The target is an ASCH domain-containing protein from a Thermoproteota archaeon.

Target sequence: MGRRKSLRFDKRYVDSILRGEKVTTIRRTTRLKPGDVVNLVAGGEVFGEALVKDVKRVSLSGLTDEEARRDGFESKEGLVKALKRYYGRKVLEEDQLWMIEFQLLGSGDERVEGEEG

Starting binder sequence: NEEKRYKNLEKDVIEEVEKVREELKGKGKSPEKIADNIVAIINEMFLREFGDISTKKAYKRIKKIIKKVAKELSLDKKLKKLMLKNLDEFFKDQ

Here is the predicted structure of the unmutated complex.
């Protein structure tokens, strides 16, 4: 297959993703489509795999507290602050973002090692 | 280690930028719009990897990534210049 795409996350979000509390990520641009399977990466390491469930256009002004909570923030204010850290004022003035919903797939099962002949 | 993380990031950036550049060129977007999107993607990916984009070290590394991207994807001099200008403006706004 072509090389599997990755979704890169700040390490601070790993635990919330693994707990199922963060089920979306908001990106300025994306090449992901519903049905894609991606590696979840933080700090240069794959920490899981996910199925992309949905990719939809959103605007910064239209984000809601519910959408922020699905993204792992307590409120829209927290989410907007994080987006400003990532993209800066100039890009956010265009007010065009993509919400990627993903479903964590089972992480590695280590039962493959057995005695070999 | 940190150098391996930079190399892995560079590889991922090149792949993402290649796809976005082709898509935006196909949609007839201006070189300025293409540069804005490329630099925003690089900055975002860098910040997500390292957690901090405000330092002189980050600026130098991102500038190096931009130059690598331009070389690997054979970007013309005008587009590369626009990307570097955008990066400078981004860091001035931090």
């Amino acid at each position: 297959m072509g090389r599997r795409k990755s979704l890169r996350f700040d390490k601070r979000y790993v635990d919330s993703i693994l707990r199922g509390e963060k089920v979306t990520t908001i990106r300025r641009t994306t090449r992901l489509k519903p049905g894609d399977v991606v590696n979840l990466v933080a700090g240069g390491e794959v920490f899981g795999e996910a199925l992309v469930k949905d990719v939809k256009r959103v605007s910064l002004s239209g984000l809601t507290d519910e959408e922020a909570r699905r993204d792992g923030f307590e409120s829209k204010e927290g989410l907007v602050k994080a987006l400003k850290r990532y993209y800066g004022r100039k890009v956010l003035e265009e007010d065009q973002l993509w919400m990627i919903e993903f479903q964590l797939l089972g992480s590695g099962d280590e039962r493959v090692e057995g005695e070999e002949g | 280690n940190e150098e391996k993380r930079y190399k892995n990031l560079e590889k991922d950036v090149i792949e993402e930028v290649e796809k976005v550049r082709e898509e935006l060129k196909g949609k007839g977007k201006s070189p300025e719009k293409i540069a804005d999107n490329i630099v925003a993607i690089i900055n975002e990916m860098f910040l997500r990897e390292f957690g901090d984009i405000s330092t002189k070290k980050a600026y130098k590394r991102i500038k190096k990534i931009i130059k690598k991207v331009a070389k690997e994807l054979s970007l013309d001099k005008k587009l590369k210049k626009l990307m570097l200008k955008n990066l400078d403006e981004f860091f001035k706004d931090q």

All structures and outcomes described here are computed predictions rather than measurements, and real binding may differ.

## Mutant 1: R5→K and S54→K

In the starting binder, R5 of helix 1 rests against target G43, while the loop residue S54 has no stable contact with the target. The double mutant is predicted to bind more tightly than the starting design and becomes the current lead.

K5 lies against target G43 and G44, hydrogen-bonds to the G43 backbone and forms a salt bridge with target E45. K54 makes no lasting contact, but nearby binder D52 now pairs with target R85 and touches Y86. This comparison alone cannot assign the gain to either mutation.

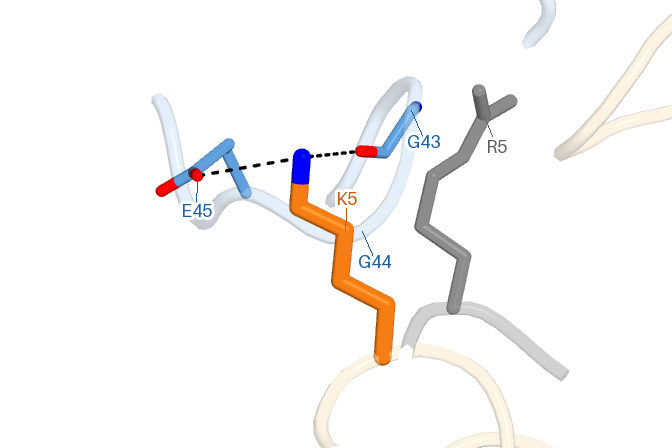
R5→K with target G43, G44 and E45, showing the old side chain in gray, the new one in orange and target residues in blue. These views use one predicted model apiece and draw its polar contacts as dashes; the text follows the consensus of the predictions, so the two can differ.

## Mutant 2: E49→R and I53→V

Binder E49, in helix 2, forms a salt bridge with target R8, lies against G43 and G44 and hydrogen-bonds to the G44 backbone. Binder I53 is a loop residue without a consistent partner. Together, the mutations are predicted to hurt binding severely, and neither is kept.

The mutant cannot be placed reliably on the target. Repulsion between the new arginine and target R8 is a plausible cause, although a contribution from I53→V cannot be excluded.

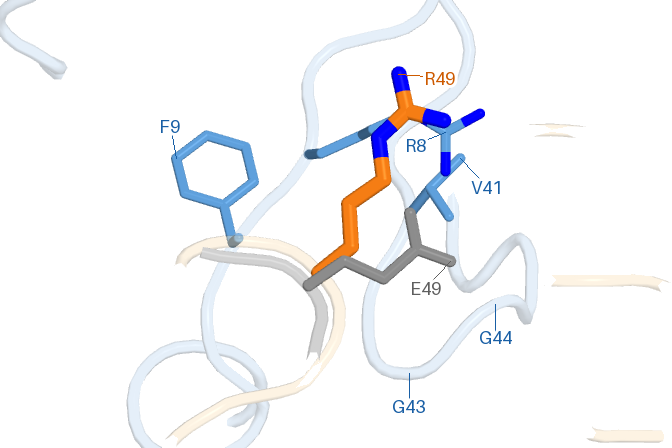
E49→R, laid onto the earlier design's pose, with target R8, F9, V41, G43 and G44.

## Mutant 3: R48→E

Binder R48, in helix 2, contacts target R27 and Y86 and hydrogen-bonds to the backbone of I26. Its positive charge lies close to that of R27. The modelled interaction suffers greatly with glutamate here, so the current lead stands.

No dependable binding arrangement emerges. Although an acid might seem a better neighbor for target R27, the reach and flat guanidinium group of arginine may matter more than charge matching.

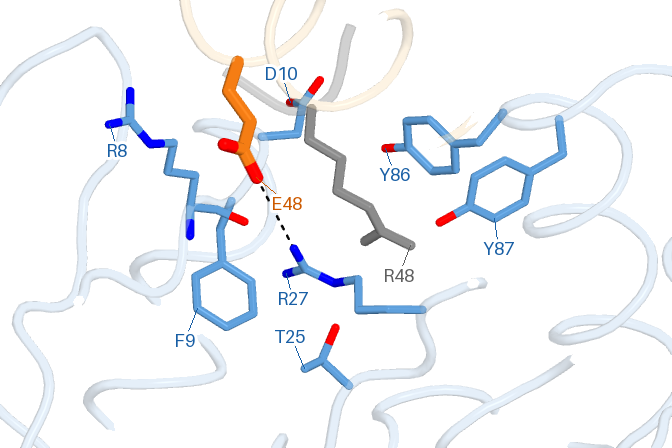
R48→E with target R8, F9, D10, T25, R27, Y86 and Y87.

## Mutant 4: R48→Y and E49→Y

Tyrosines replace both binder R48, which meets target I26, R27 and Y86, and binder E49, which meets target R8, G43 and G44. Predicted binding drops sharply, and both mutations are discarded.

The binder's position is too uncertain to assign new contacts. Rigid aromatic rings probably cannot reproduce the interactions of these flexible, charged side chains, but the share of each mutation is unknown.

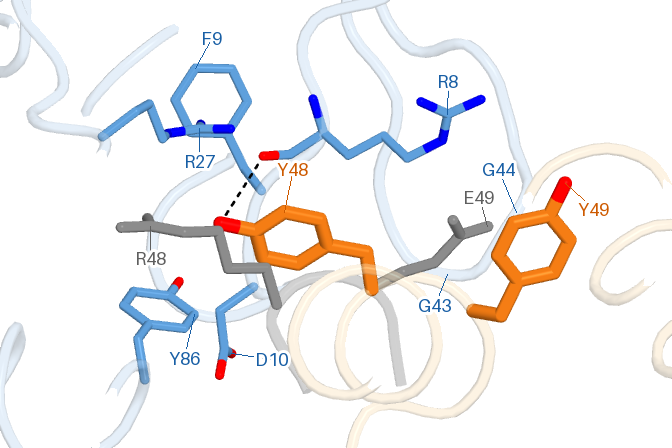
R48→Y and E49→Y with target R8, F9, D10, R27, G43, G44 and Y86.

## Mutant 5: K5→R

Binder K5, which contacts target G43, G44 and E45, reverts to arginine. The resulting complex is predicted to be tighter than that of the current lead, and the mutation is carried forward.

R5 touches target G43 and sits near the like-charged target K11. Binder D93 gains a hydrogen bond to the target R89 backbone, while binder R48 loses its bond to I26. These contacts do not readily explain the gain. The design now differs from the start only by S54→K, so that mutation accounts for the net improvement, presumably through an indirect effect.

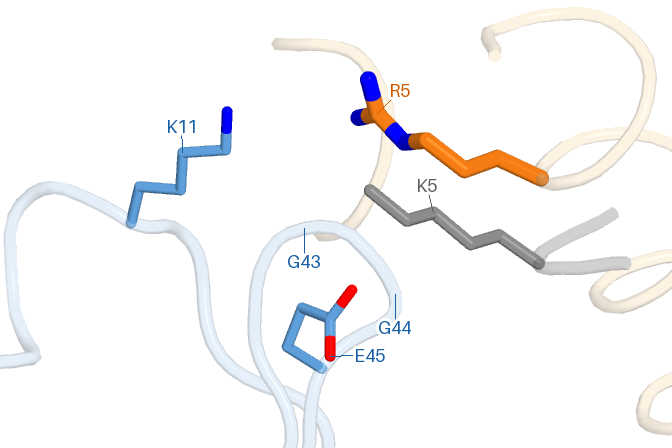
K5→R with target K11, G43, G44 and E45.

## Mutant 6: K19→G

Binder K19, in helix 1, lies against target R31, bringing two positive charges together. Changing it to glycine is expected to help binding, and this mutant becomes the current lead.

G19 only grazes R31. Relief of charge repulsion is the likely benefit, apparently enough to offset the lost contact and the low helix propensity of glycine.

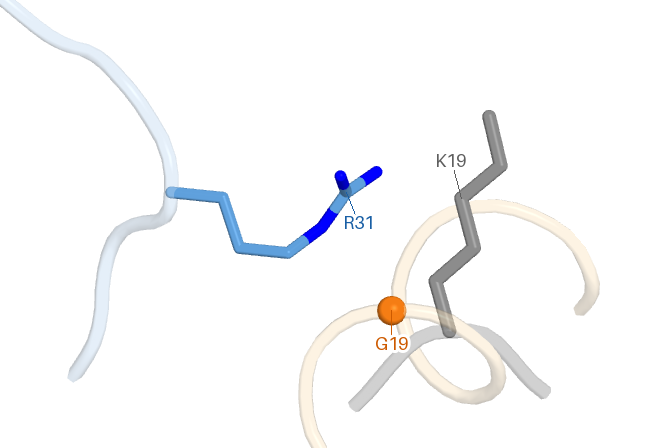
K19→G with target R31.

## Mutant 7: R48→A

In the current lead, binder R48 rests on target R27 and Y86. The predicted interaction suffers heavily when it is shortened to alanine, so arginine stays.

A48 contacts target R8 and F9 instead. Binder D52 loses its salt bridge to target R12 and its packing against R85, although binder K33 gains a salt bridge to target E94. Taken with the glutamate result, this suggests that the long arginine side chain supports this part of the interface despite the neighboring positive charge.

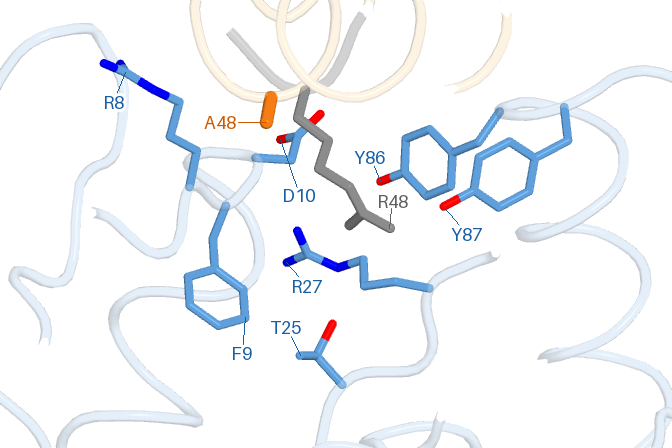
R48→A with target R8, F9, D10, T25, R27, Y86 and Y87.

## Mutant 8: F90→Y

Binder F90, in helix 4, nestles against target Y86, Y87 and G88. With a hydroxyl added to the ring, computed binding drops steeply, and the mutation is not retained.

Y90 still touches target Y87 and G88 and hydrogen-bonds to the R85 backbone, but it no longer contacts Y86. Binder D52 again loses its bridge to target R12 and its packing on R85. Accommodating the hydroxyl may shift the interface at a cost greater than the new hydrogen bond repays.

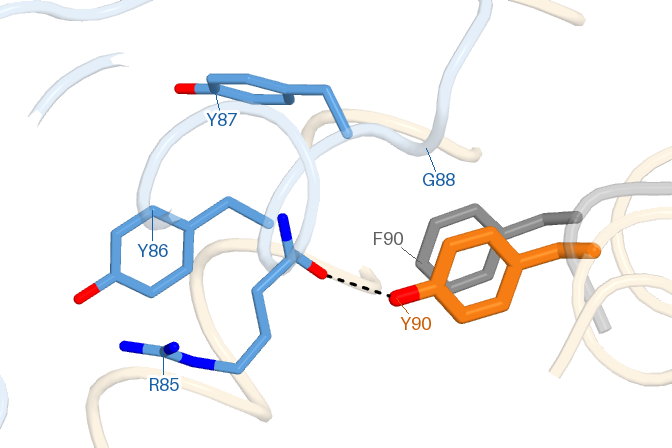
F90→Y with target R85, Y86, Y87 and G88.

## Mutant 9: E44→L

Binder E44, in helix 2, forms a salt bridge with target R27 and both touches and hydrogen-bonds to Y87. The leucine mutant is predicted to bind far less tightly than the current lead and is set aside.

The prediction yields no trustworthy placement of the binder. A branched, nonpolar side chain probably fits poorly beside the polar groups of target R27 and Y87.

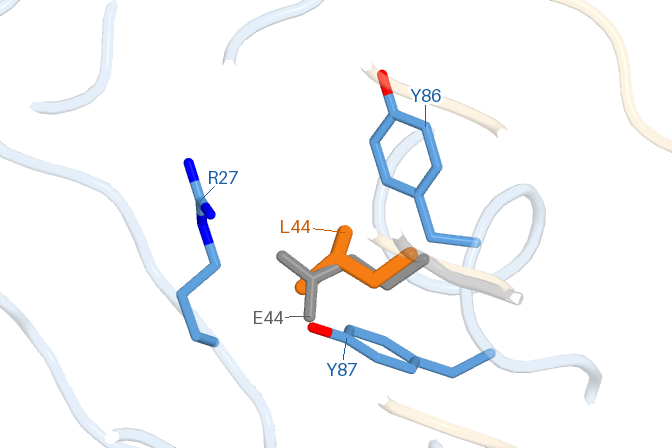
E44→L, laid onto the earlier design's pose, with target R27, Y86 and Y87.

## Mutant 10: G51→P and D93→E

Both binder positions lie in loops. G51 has no persistent target contact, whereas D93 touches target R89 and hydrogen-bonds to its backbone. The pair makes little difference to predicted binding and is not carried forward.

P51 meets target D10 and forms a hydrogen bond from its backbone to target R85, while E93 preserves the bond to R89. Binder D52 loses contacts with target R12 and R85, so gains and losses may cancel.

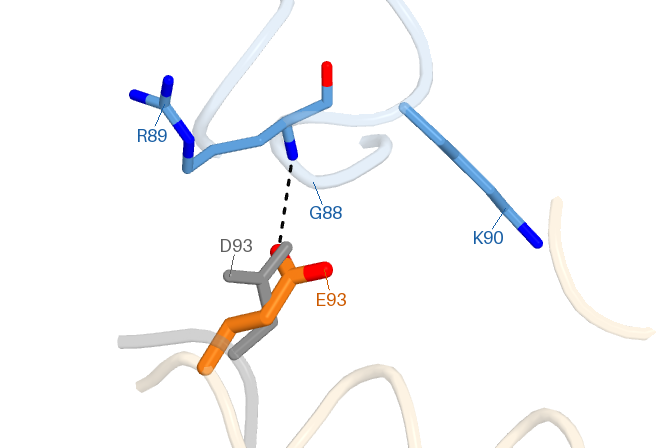
D93→E with target G88, R89 and K90.

## Mutant 11: N37→L and E44→Q

In binder helix 2, N37 only brushes target R28 and T29, while E44 pairs with target R27 and hydrogen-bonds to Y87. The modelled interaction benefits from the two mutations, and both enter the current lead.

L37 settles against target T29. Q44 stays against target Y87 without the former salt bridge or hydrogen bond, and binder E23 now reaches target R31. Leucine may supply better nonpolar contact while glutamine preserves the shape and polarity of glutamate, though neither is tested alone. The salt bridge to R27 appears dispensable in this setting.

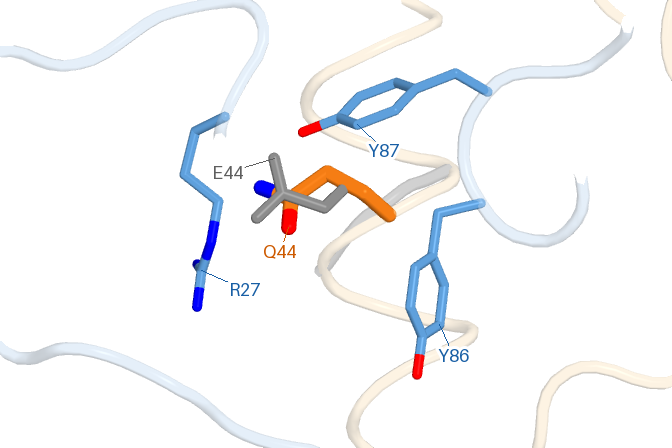
E44→Q with target R27, Y86 and Y87.

## Mutant 12: E23→D

Binder E23, in helix 1, lies against target R31. With the shorter aspartate, predicted binding stays about level, and the current lead is unchanged.

D23 forms a salt bridge with R31, and the backbone of binder G19 gains a hydrogen bond to it, but binder E16 loses its own bridge to that arginine. Target R31 seems simply to exchange one acidic partner for another.

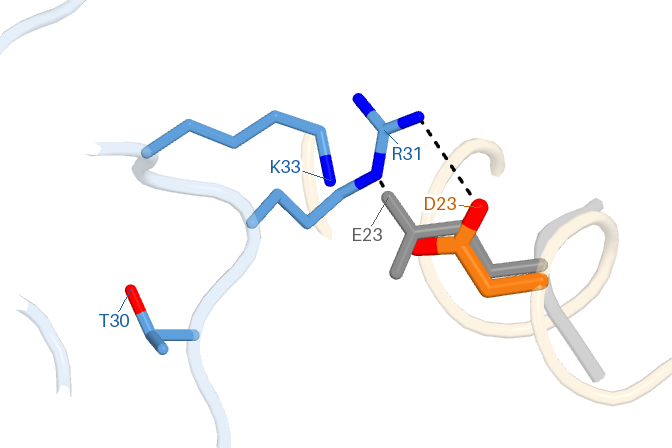
E23→D with target T30, R31 and K33.

## Mutant 13: E16→D

Binder E16, also in helix 1, both rests against target R31 and forms a salt bridge with it. The aspartate mutant is expected to bind about as tightly as the current lead and is not adopted.

D16 keeps the salt bridge, while binder V20 moves from target R31 to T29. The retained charge pairing may explain why the shorter side chain is tolerated.

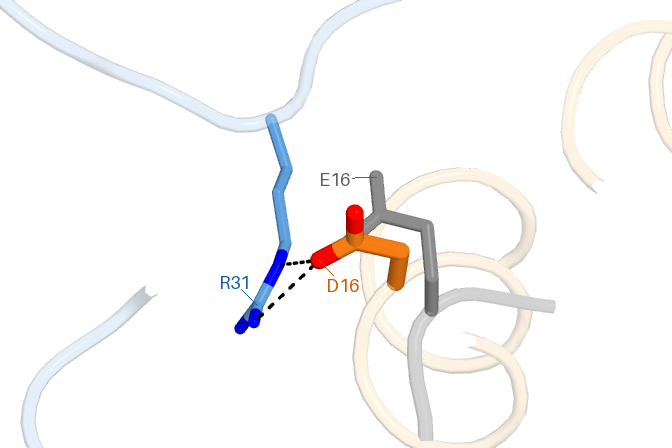
E16→D with target R31.

## Mutant 14: G19→F and Q44→E

Binder G19 makes only marginal contact with target R31, and binder Q44 sits against target Y87. These mutations are predicted to hurt binding greatly, and both are dropped.

F19 contacts target T30 and R31, and E44 regains the salt bridge to target R27 while touching Y86 and Y87. Binder V20 and E23, however, lose their hold on R31. The bulky ring may disturb the fit around that arginine, consistent with glycine outperforming lysine, but its effect cannot be separated from that of the reversion at position 44.

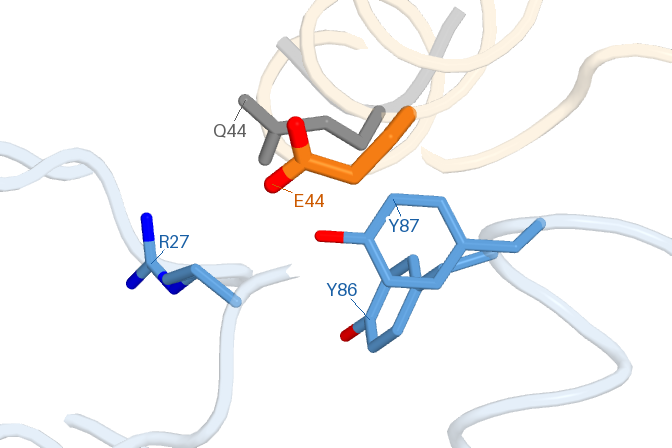
Q44→E with target R27, Y86 and Y87.

## Mutant 15: E15→P

Binder E15, within helix 1, forms a salt bridge with target R3. The computed interaction suffers badly with proline at this position, so glutamate remains.

P15 touches target R31 instead, while binder V20 and E23 lose contact with R31 and binder A40 parts from target Y87. Proline lacks the backbone NH needed for a helical hydrogen bond, so it probably distorts the helix as well as removing the salt bridge.

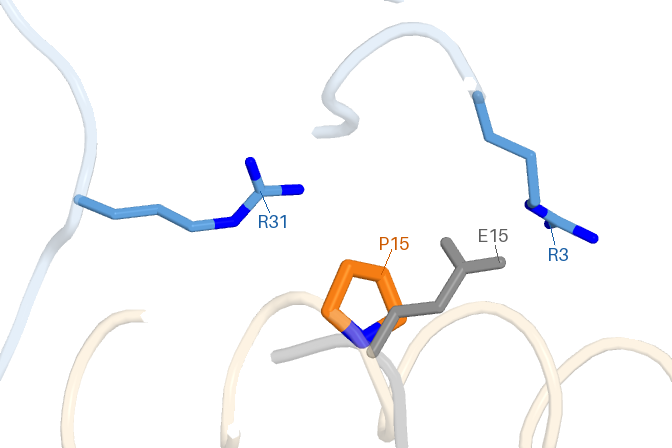
E15→P with target R3 and R31.

## Mutant 16: L47→F

Binder L47, in helix 2, leans on target Y86. With phenylalanine in its place, predicted binding stays roughly level, and leucine is retained.

F47 contacts the same tyrosine, suggesting that either hydrophobic side chain serves and that the ring adds little.

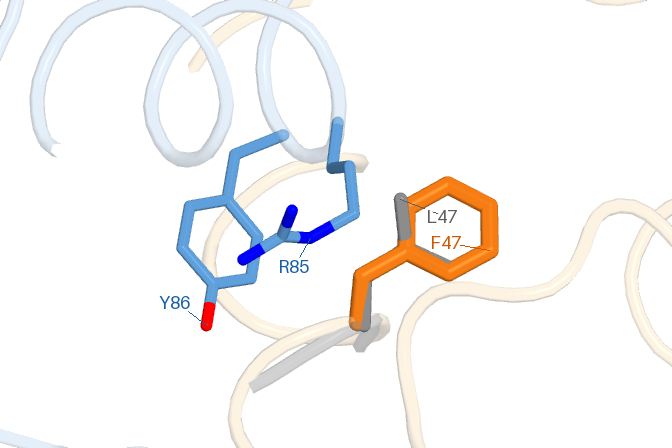
L47→F with target R85 and Y86.

## Final design and interface preferences

The best design overall is mutant 11, which carries K19→G, N37→L, E44→Q and S54→K and is predicted to bind far more tightly than the starting binder.

Final binder sequence: NEEKRYKNLEKDVIEEVEGVREELKGKGKSPEKIADLIVAIINQMFLREFGDIKTKKAYKRIKKIIKKVAKELSLDKKLKKLMLKNLDEFFKDQ

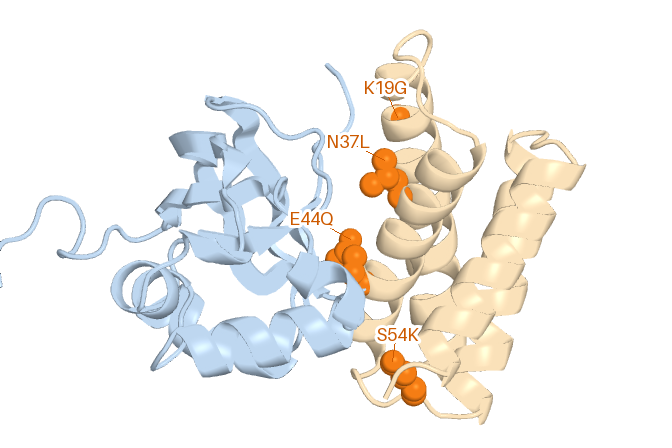
The whole final complex, with the target in pale blue, the binder in pale orange and side chains that differ from the start as orange spheres.

The predictions favor a binder anchored around target R8, R27, Y86 and Y87. In the binder, this means arginine at 48, phenylalanine rather than tyrosine at 90, and leucine or phenylalanine at 47. Position 44 appears to need a polar side chain, with glutamine faring best in combination with leucine at 37. Glutamate at 49 is probably important for pairing with target R8, although it is only varied alongside other mutations.

Around this center, the arginine-rich target surface is matched by binder acids at 12, 15, 16, 36, 52 and 93. Either glutamate or aspartate serves at 16 and 23. The predictions also favor glycine at 19, opposite target R31, along with arginine at 5 and lysine at 54, whose benefits direct contacts do not explain.

The changes to avoid, on these predictions, are replacing R48, placing leucine at 44, adding a hydroxyl at 90, introducing proline at 15, and putting a positive charge, or possibly a bulky ring, at 19.